Researcher: The target is a radical SAM protein from Actinomycetes, with the sequence: MDTSGYLGDRASDALLADTDLVLLDIKSYDPGGYRRLTGAHLEPTLRFARRLADLGRPVWVRFVLVPGHTDAEENVDGLARFVATLGNVERVDVLPFHRMAAGKYARLGLAFPLAAVRPPDRALLERVHAQFAAHGVTSV

The starting minibinder is: MRNLRRPGRSPIIIVVVTVIAGRRRLLVYRIPLGPDADERFERLLPYVTELKQQNIADRLARQAQ

Here is the predicted structure of the unmutated complex.
Amino acid sequence: MDTSGYLGDRASDALLADTDLVLLDIKSYDPGGYRRLTGAHLEPTLRFARRLADLGRPVWVRFVLVPGHTDAEENVDGLARFVATLGNVERVDVLPFHRMAAGKYARLGLAFPLAAVRPPDRALLERVHAQFAAHGVTSV
Amino acid sequence: MRNLRRPGRSPIIIVVVTVIAGRRRLLVYRIPLGPDADERFERLLPYVTELKQQNIADRLARQAQ
């Protein structure tokens, strides 16, 4: 895979003008939940999303569905409303959290203390997709 | 699906905006135009998804300590 990385949250207008697609992670719309899942603050990510919309850059939003952490109806509804306002978001990828990350820890001899965190079931996934659809947002 | 092939425009530039180790990062991927460009893009998605899953698992594990 041919890759080149930038560190930090600064991107020049020239880079973004040349960008064909942005994959934008928004791990939670609840500021506290976002901080717990990322160690960072939500607002700069939302500000960047609005900047991408102002520049007309195509965006896929990526949202990891973690039962008990990101799946609250209000959190998903808030994210869906926010995304709907941007105008440049082609779709939201709903990424189910997998226990396979826990297996990696066990294979390395590390405990996975949240082994009780289950992947989302079909009913939860269907409800989340319905919430995006209710706001006119395509999700996959 | 988005058509990533555009004549006279190489490379295809994908920017991934994510959080790694508590800091927001921009990861820039350049995919040369050619017969394998679609395959390279299809491989990118699961790779960045796996990276994201591992970062979430790390954060959840730390919270349990």
């Amino acid at each position: 895979m041919d890759t080149s990385g930038y560190l930090g949250d600064r991107a020049s207008d020239a880079l973004l003008a040349d960008t064909d697609l942005v994959l934008l992670d928004i791990k939670s719309y609840d500021p506290g939940g976002y901080r717990r899942l990322t160690g960072a603050h939500l607002e700069p990510t939302l500000r960047f999303a609005r900047r991408l919309a102002d520049l007309g850059r195509p965006v896929w939003v990526r949202f990891v569905l973690v039962p008990g952490h990101t799946d609250a109806e209000e959190n998903v509804d808030g994210l869906a409303r926010f995304v709907a306002t941007l105008g440049n978001v082609e779709r939201v990828d709903v990424l189910p959290f997998h226990r396979m990350a826990a297996g990696k820890y066990a294979r390395l001899g590390l405990a996975f203390p949240l082994a009780a965190v289950r992947p989302p079931d079909r009913a939860l996934l269907e409800r989340v997709h319905a919430q995006f659809a209710a706001h006119g947002v395509t999700s996959v | 699906m988005r058509n990533l092939r555009r004549p006279g425009r190489s490379p295809i530039i994908i920017v991934v905006v994510t959080v790694i180790a508590g800091r927001r990062r921009l990861l820039v991927y350049r995919i040369p135009l050619g017969p394998d460009a679609d395959e390279r893009f299809e491989r990118l998605l699961p790779y960045v998804t796996e990276l994201k899953q591992q970062n979430i698992a790390d954060r959840l594990a730390r919270q349990a300590q």

Modeller: All structures and binding effects here are computed, not measured.

Researcher: Binder Q54, in the helix, hydrogen-bonds to target K104. What does Q54M do?

Modeller: Predicted binding is unchanged, so the starting sequence remains the working design. Methionine finds no lasting partner, suggesting that the bond is dispensable.

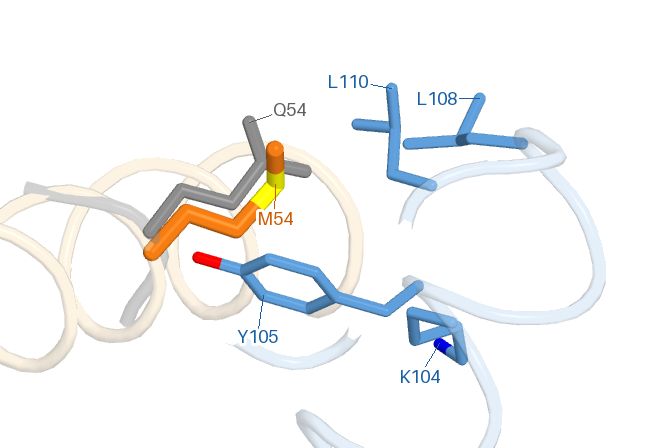
Q54M near target K104 and Y105, with the old side chain gray, the new one orange and target residues blue. Only one of the repeated predictions is pictured each time, with dashes for its possible hydrogen bonds; the text counts only contacts that most of the models share.

Researcher: And R24P/Q54R? Besides changing Q54, it replaces binder R24, which lies in the second strand against target P44.

Modeller: Predicted affinity is higher, and this becomes the working design. Proline rests against target Y6 and L7, while arginine only grazes target Y105. The nonpolar packing may help, but neither replacement is tested alone.

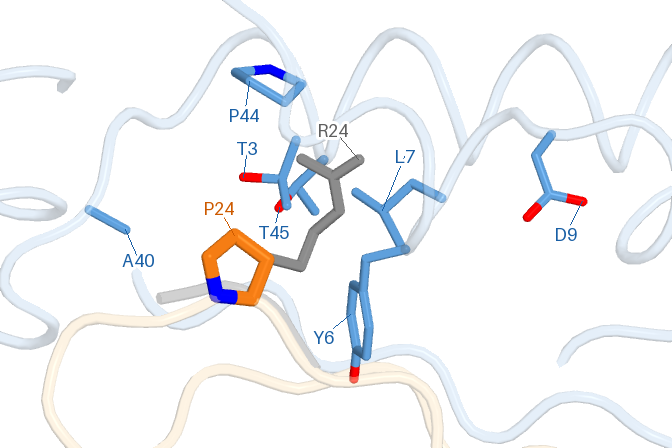
R24P near target Y6, L7 and P44.

Researcher: What about P24K/L45E/N55L? Binder P24 touches target Y6 and L7; in the helix, L45 touches target L23 and W60, while N55 has no regular partner.

Modeller: Predicted binding is greatly reduced. The binder shifts, with lysine bonding to the backbone of target P44, leucine meeting target L21 and glutamate unengaged. Putting charge on a hydrophobic patch is one plausible cause.

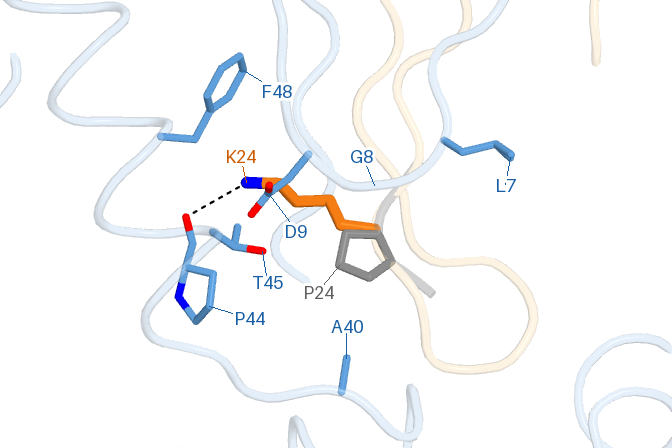
P24K near target L7 and P44.

Researcher: Binder R59, in the helix, leans on target L37 and T38. How does R59N fare?

Modeller: Predicted affinity is about the same, and it is not kept. Asparagine touches both residues and hydrogen-bonds to their backbone, apparently an even trade.

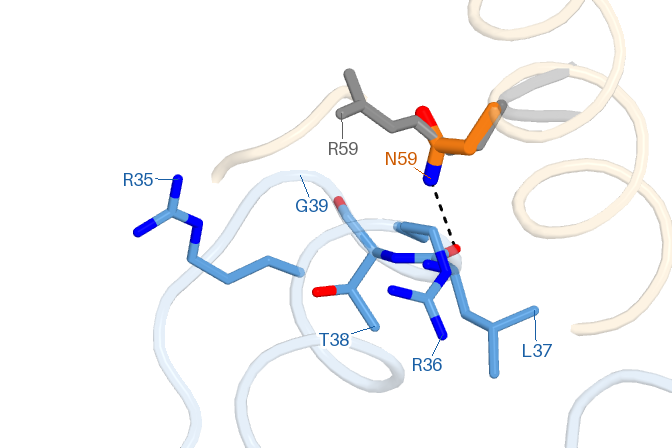
R59N beside target L37 and T38.

Researcher: And R9Y/T18Q/E50N? Binder loop residue R9 forms a salt bridge with target D18, first-strand T18 hydrogen-bonds to target D25 and K27, and helical E50 brushes target H98.

Modeller: This mutant is computed to be strongly unfavorable. No reliable bound arrangement emerges, so contacts cannot explain it. Glutamine might be too long for threonine's polar site, but any of the three could be responsible.

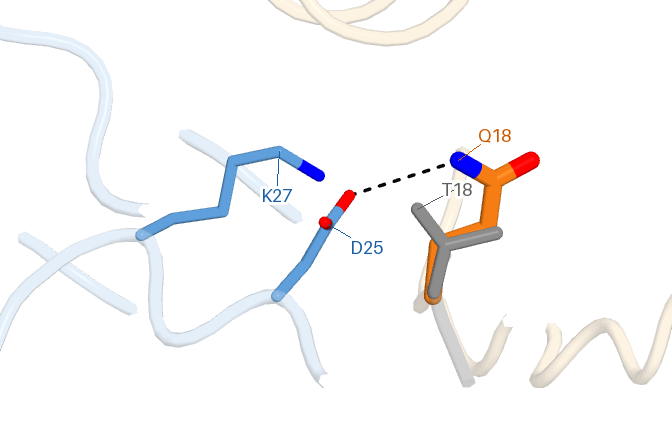
T18Q with target D25 and K27.

Researcher: Binder N55 has no persistent target contact. What happens with N55D?

Modeller: Predicted binding is improved, and D55 joins the working design. Aspartate only just reaches target K27, whose positive charge may attract it. The backbone of binder V19 also gains a hydrogen bond to that lysine.

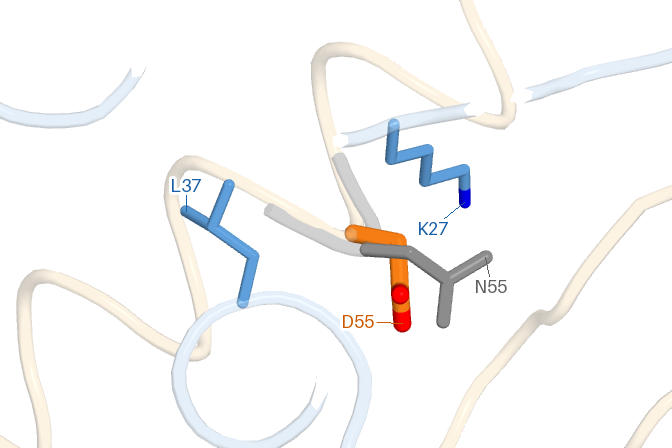
N55D near target K27 and L37.

Researcher: Binder R59 now touches target T38 and bonds to the backbone of target R36. What does R59N do here?

Modeller: It leaves predicted binding unchanged and is set aside. Asparagine bonds to target L37 instead, probably exchanging one backbone bond for a comparable one.

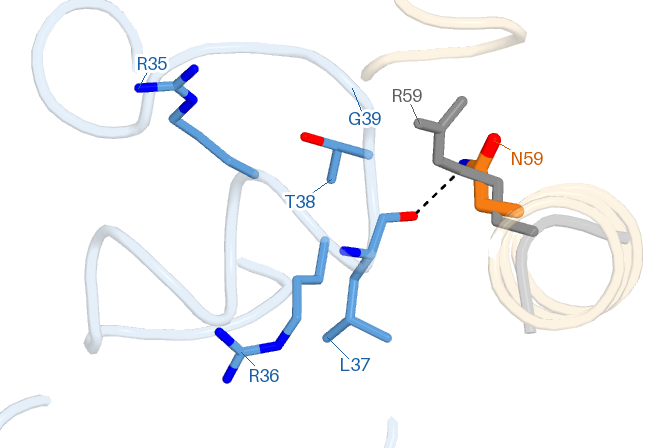
R59N beside target R36, L37 and T38.

Researcher: What about D55P/L60K/R62E, all in the helix? Binder D55 grazes target K27, binder L60 contacts target H69 and V117, and binder R62 has no stable partner.

Modeller: Predicted affinity is lower. The binder repositions and lysine pairs with target D20, while the other two hold no contact. Proline may distort the helix, or losing leucine may loosen its end.

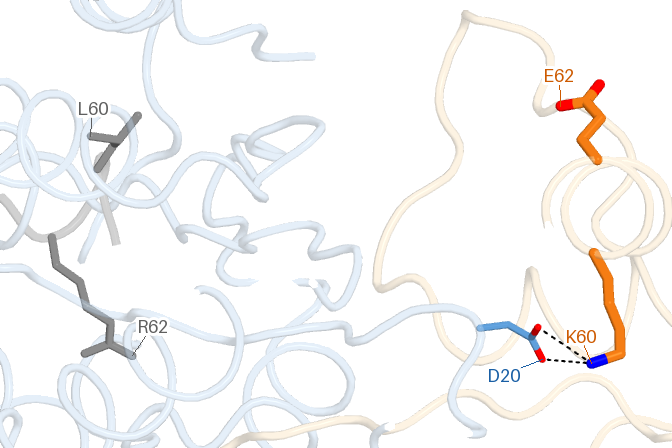
L60K/R62E with target D20, the old binder overlaid on the new pose.

Researcher: And E50I/D55E? Binder E50 and D55 lightly touch target H98 and K27, respectively.

Modeller: Predicted affinity is much lower. Isoleucine finds no partner, glutamate skims target T38, and the backbone bonds from binder V19 and G22 to target K27 and T38 disappear. The acid's length may matter, though E50I could also be responsible.

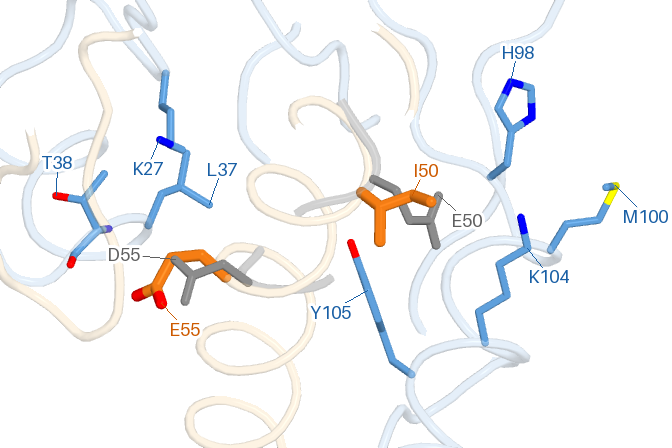
E50I/D55E near target K27, T38 and H98.

Researcher: What of P11E/K52L/R59N? Binder P11, in the first strand, grazes target D20. Helical K52 touches target V64 and pairs with target D25, but sits near target R62. Binder R59 contacts target R36 and T38.

Modeller: The combination is predicted to improve binding and becomes the working design. Leucine nestles among target D25, K27, R62 and V64, glutamate grazes target D20, and asparagine bonds to the backbone of target L37. Packing without repulsion from target R62 may outweigh the lost salt bridge. R59N alone is neutral, but the other two are not separated.

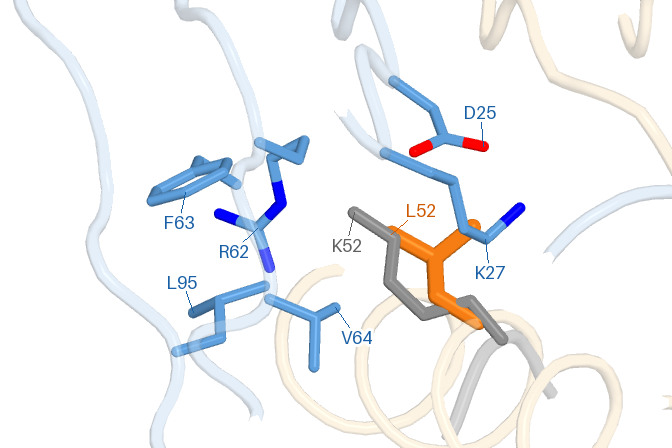
K52L among target D25, K27, R62 and V64.

Researcher: How does I12R/L26V/N59V compare? Binder strand residues I12 and L26 touch target D20 and A11, respectively, and binder N59 contacts target L37 and T38.

Modeller: Predicted binding is unchanged, so the working design stands. Arginine still meets target D20, binder V26 adds target R10, and binder V59 touches target L37 without a hydrogen bond. Small gains and losses may cancel.

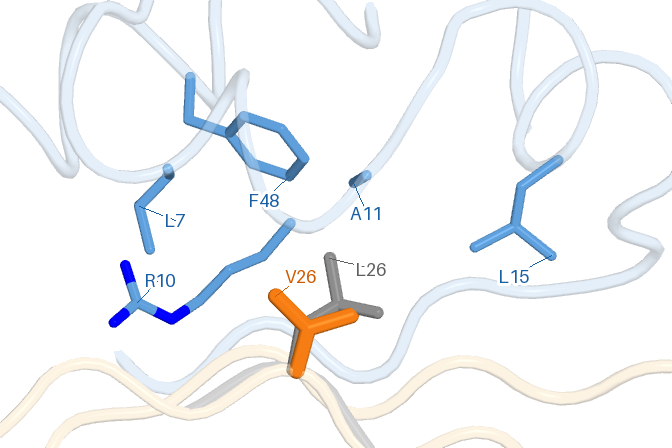
L26V near target R10 and A11.

Researcher: And R25M, at a second-strand position without a lasting target contact?

Modeller: Predicted affinity is similar, and it is not adopted. Methionine merely brushes target L7, probably burying little surface.

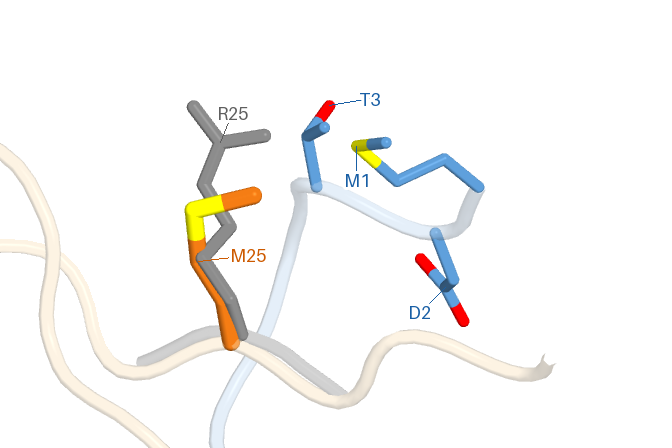
R25M with target M1, D2 and T3.

Researcher: What about L4Y/I13H/Q63W? Binder loop residue L4 touches target L21, strand residue I13 pairs its backbone with target D20 and L21, and helical Q63 bonds to target R36.

Modeller: Predicted binding is unchanged, and none is kept. Tyrosine hydrogen-bonds to target W60 and E90, and histidine to target D18 with the strand pairing intact. Tryptophan loses the bond to target R36, and this, with losses elsewhere, may offset the additions.

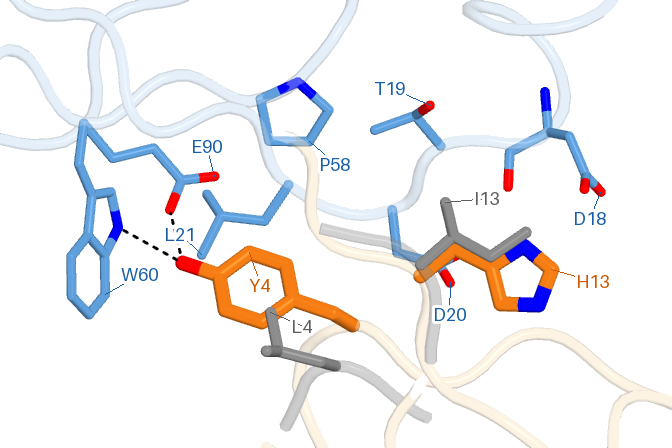
L4Y/I13H near target D18, W60 and E90.

Researcher: Binder V17 pairs its backbone with target L23 and D25, and its side chain meets target L24 and F48. What does V17Y do?

Modeller: Predicted affinity holds level, so valine stays. Tyrosine preserves those contacts and adds target G8 and T45, suggesting room for a ring but little reward.

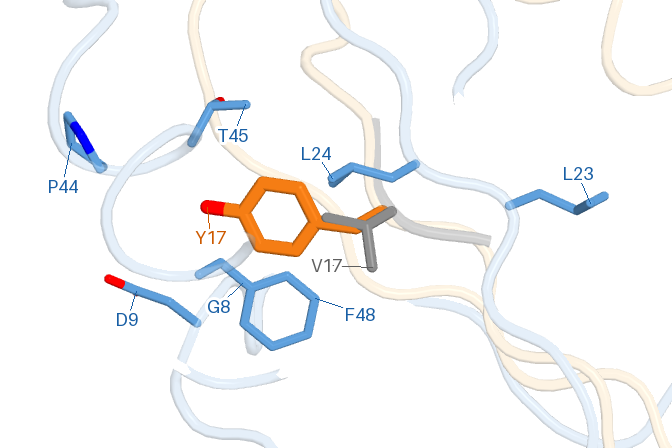
V17Y among target G8, L24, T45 and F48.

Researcher: And R30L? This second-strand arginine skims target L15.

Modeller: It is computed to be neutral and is not kept. Leucine makes no persistent contact, so the position seems peripheral.

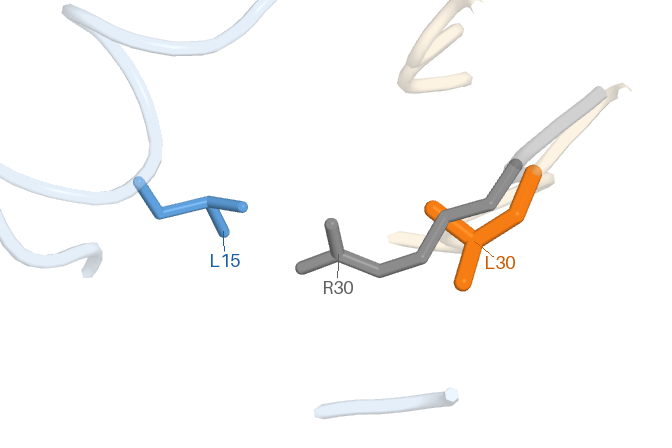
R30L near target L15.

Researcher: How about I14V/P24R/N59Q? Binder I14 touches target L23, binder P24 target L7, and binder N59 target L37 and T38.

Modeller: Predicted binding is unchanged, as is the working design. Valine retains target L23, glutamine retains target L37, and arginine adds hydrogen bonds to target H41 and T45. Proline therefore seems inessential in this combination.

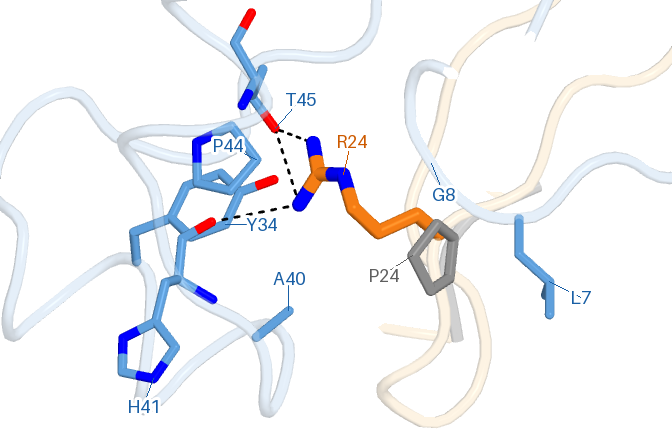
P24R near target L7, H41, P44 and T45.

Researcher: Binder A61, late in the helix, just reaches target P113. What does A61W bring?

Modeller: Predicted affinity is about equal, and alanine remains. Tryptophan lies against target Y105, L110 and F112 and bonds to the backbone of target A111. The contacts do not explain the lack of gain.

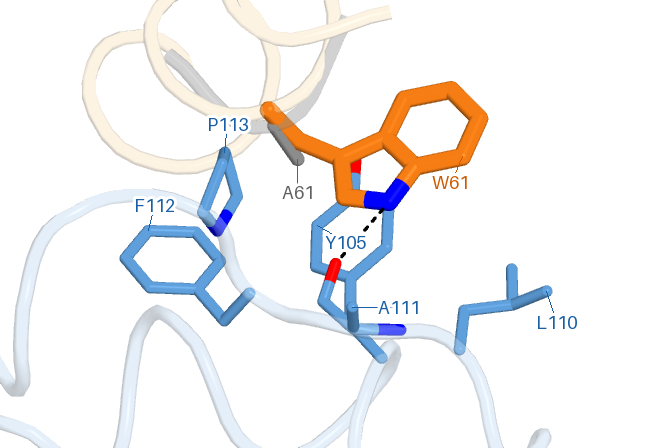
A61W beside target Y105, L110, A111 and F112.

Researcher: And I14L/N59Y/Q65N? Binder I14 touches target L23, binder N59 bonds to target L37, and the binder's terminal Q65 grazes target A111.

Modeller: This mutant is predicted to impair binding. Leucine adds target L21, tyrosine meets target R36 and L37 without a hydrogen bond, and asparagine is unengaged. Binder I13 loses its backbone bond with target L21, so disturbed strand pairing may contribute.

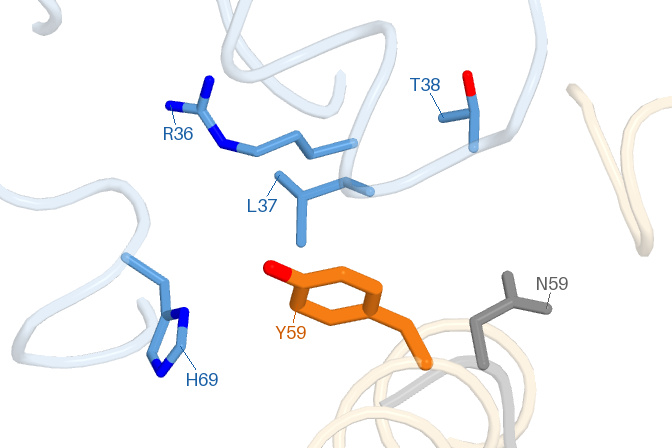
N59Y near target R36 and L37.

Researcher: Binder T49, in the helix, hydrogen-bonds to target R62 and touches target L95. What about T49D?

Modeller: Predicted binding is unchanged, and threonine stays. Aspartate forms a salt bridge with target R62, but the backbone of binder L45 loses its bond to that arginine, perhaps cancelling the benefit.

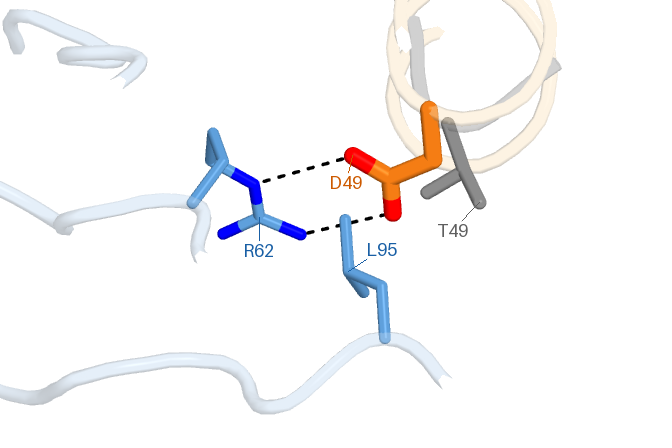
T49D with target R62 and L95.

Researcher: Which design is best overall?

Modeller: The one carrying P11E/R24P/K52L/Q54R/N55D/R59N, with far higher predicted affinity than the start: MRNLRRPGRSEIIIVVVTVIAGRPRLLVYRIPLGPDADERFERLLPYVTELLQRDIADNLARQAQ

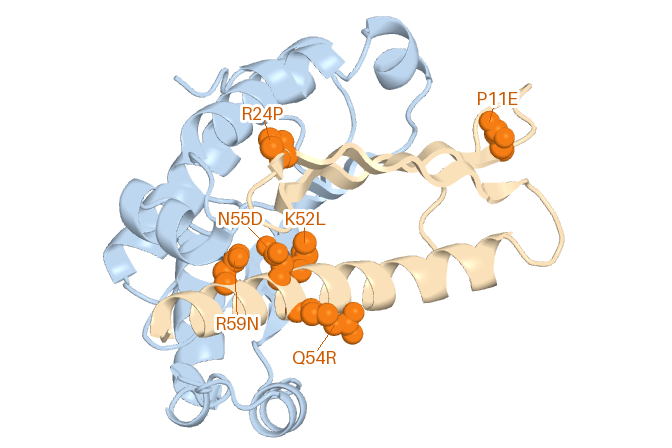
The final complex, with the target pale blue, the binder pale orange and side chains differing from the start as orange spheres.

Researcher: What does this target want from a binder?

Modeller: The predictions favor a strand in which binder I13, V15 and V17 pair with the target backbone from D20 to D25, followed by a small polar T18 bonding to target D25. On the binder's helix, hydrophobic F41 and L45 cover target W60, while binder I56 and L60 lie against target F97 and H69, respectively.

They also favor aspartate at binder position 55, near target K27, the only gain traced to a single replacement. Leucine appears preferable to lysine at binder position 52, and position 24 accepts proline or arginine. Extra aromatic bulk at binder 17 or 61 brings no predicted benefit.

The predictions caution against charge at binder 45 or 60, proline or glutamate at 55, a longer side chain at 18, and disturbed strand pairing, although each warning rests on mutants with several replacements.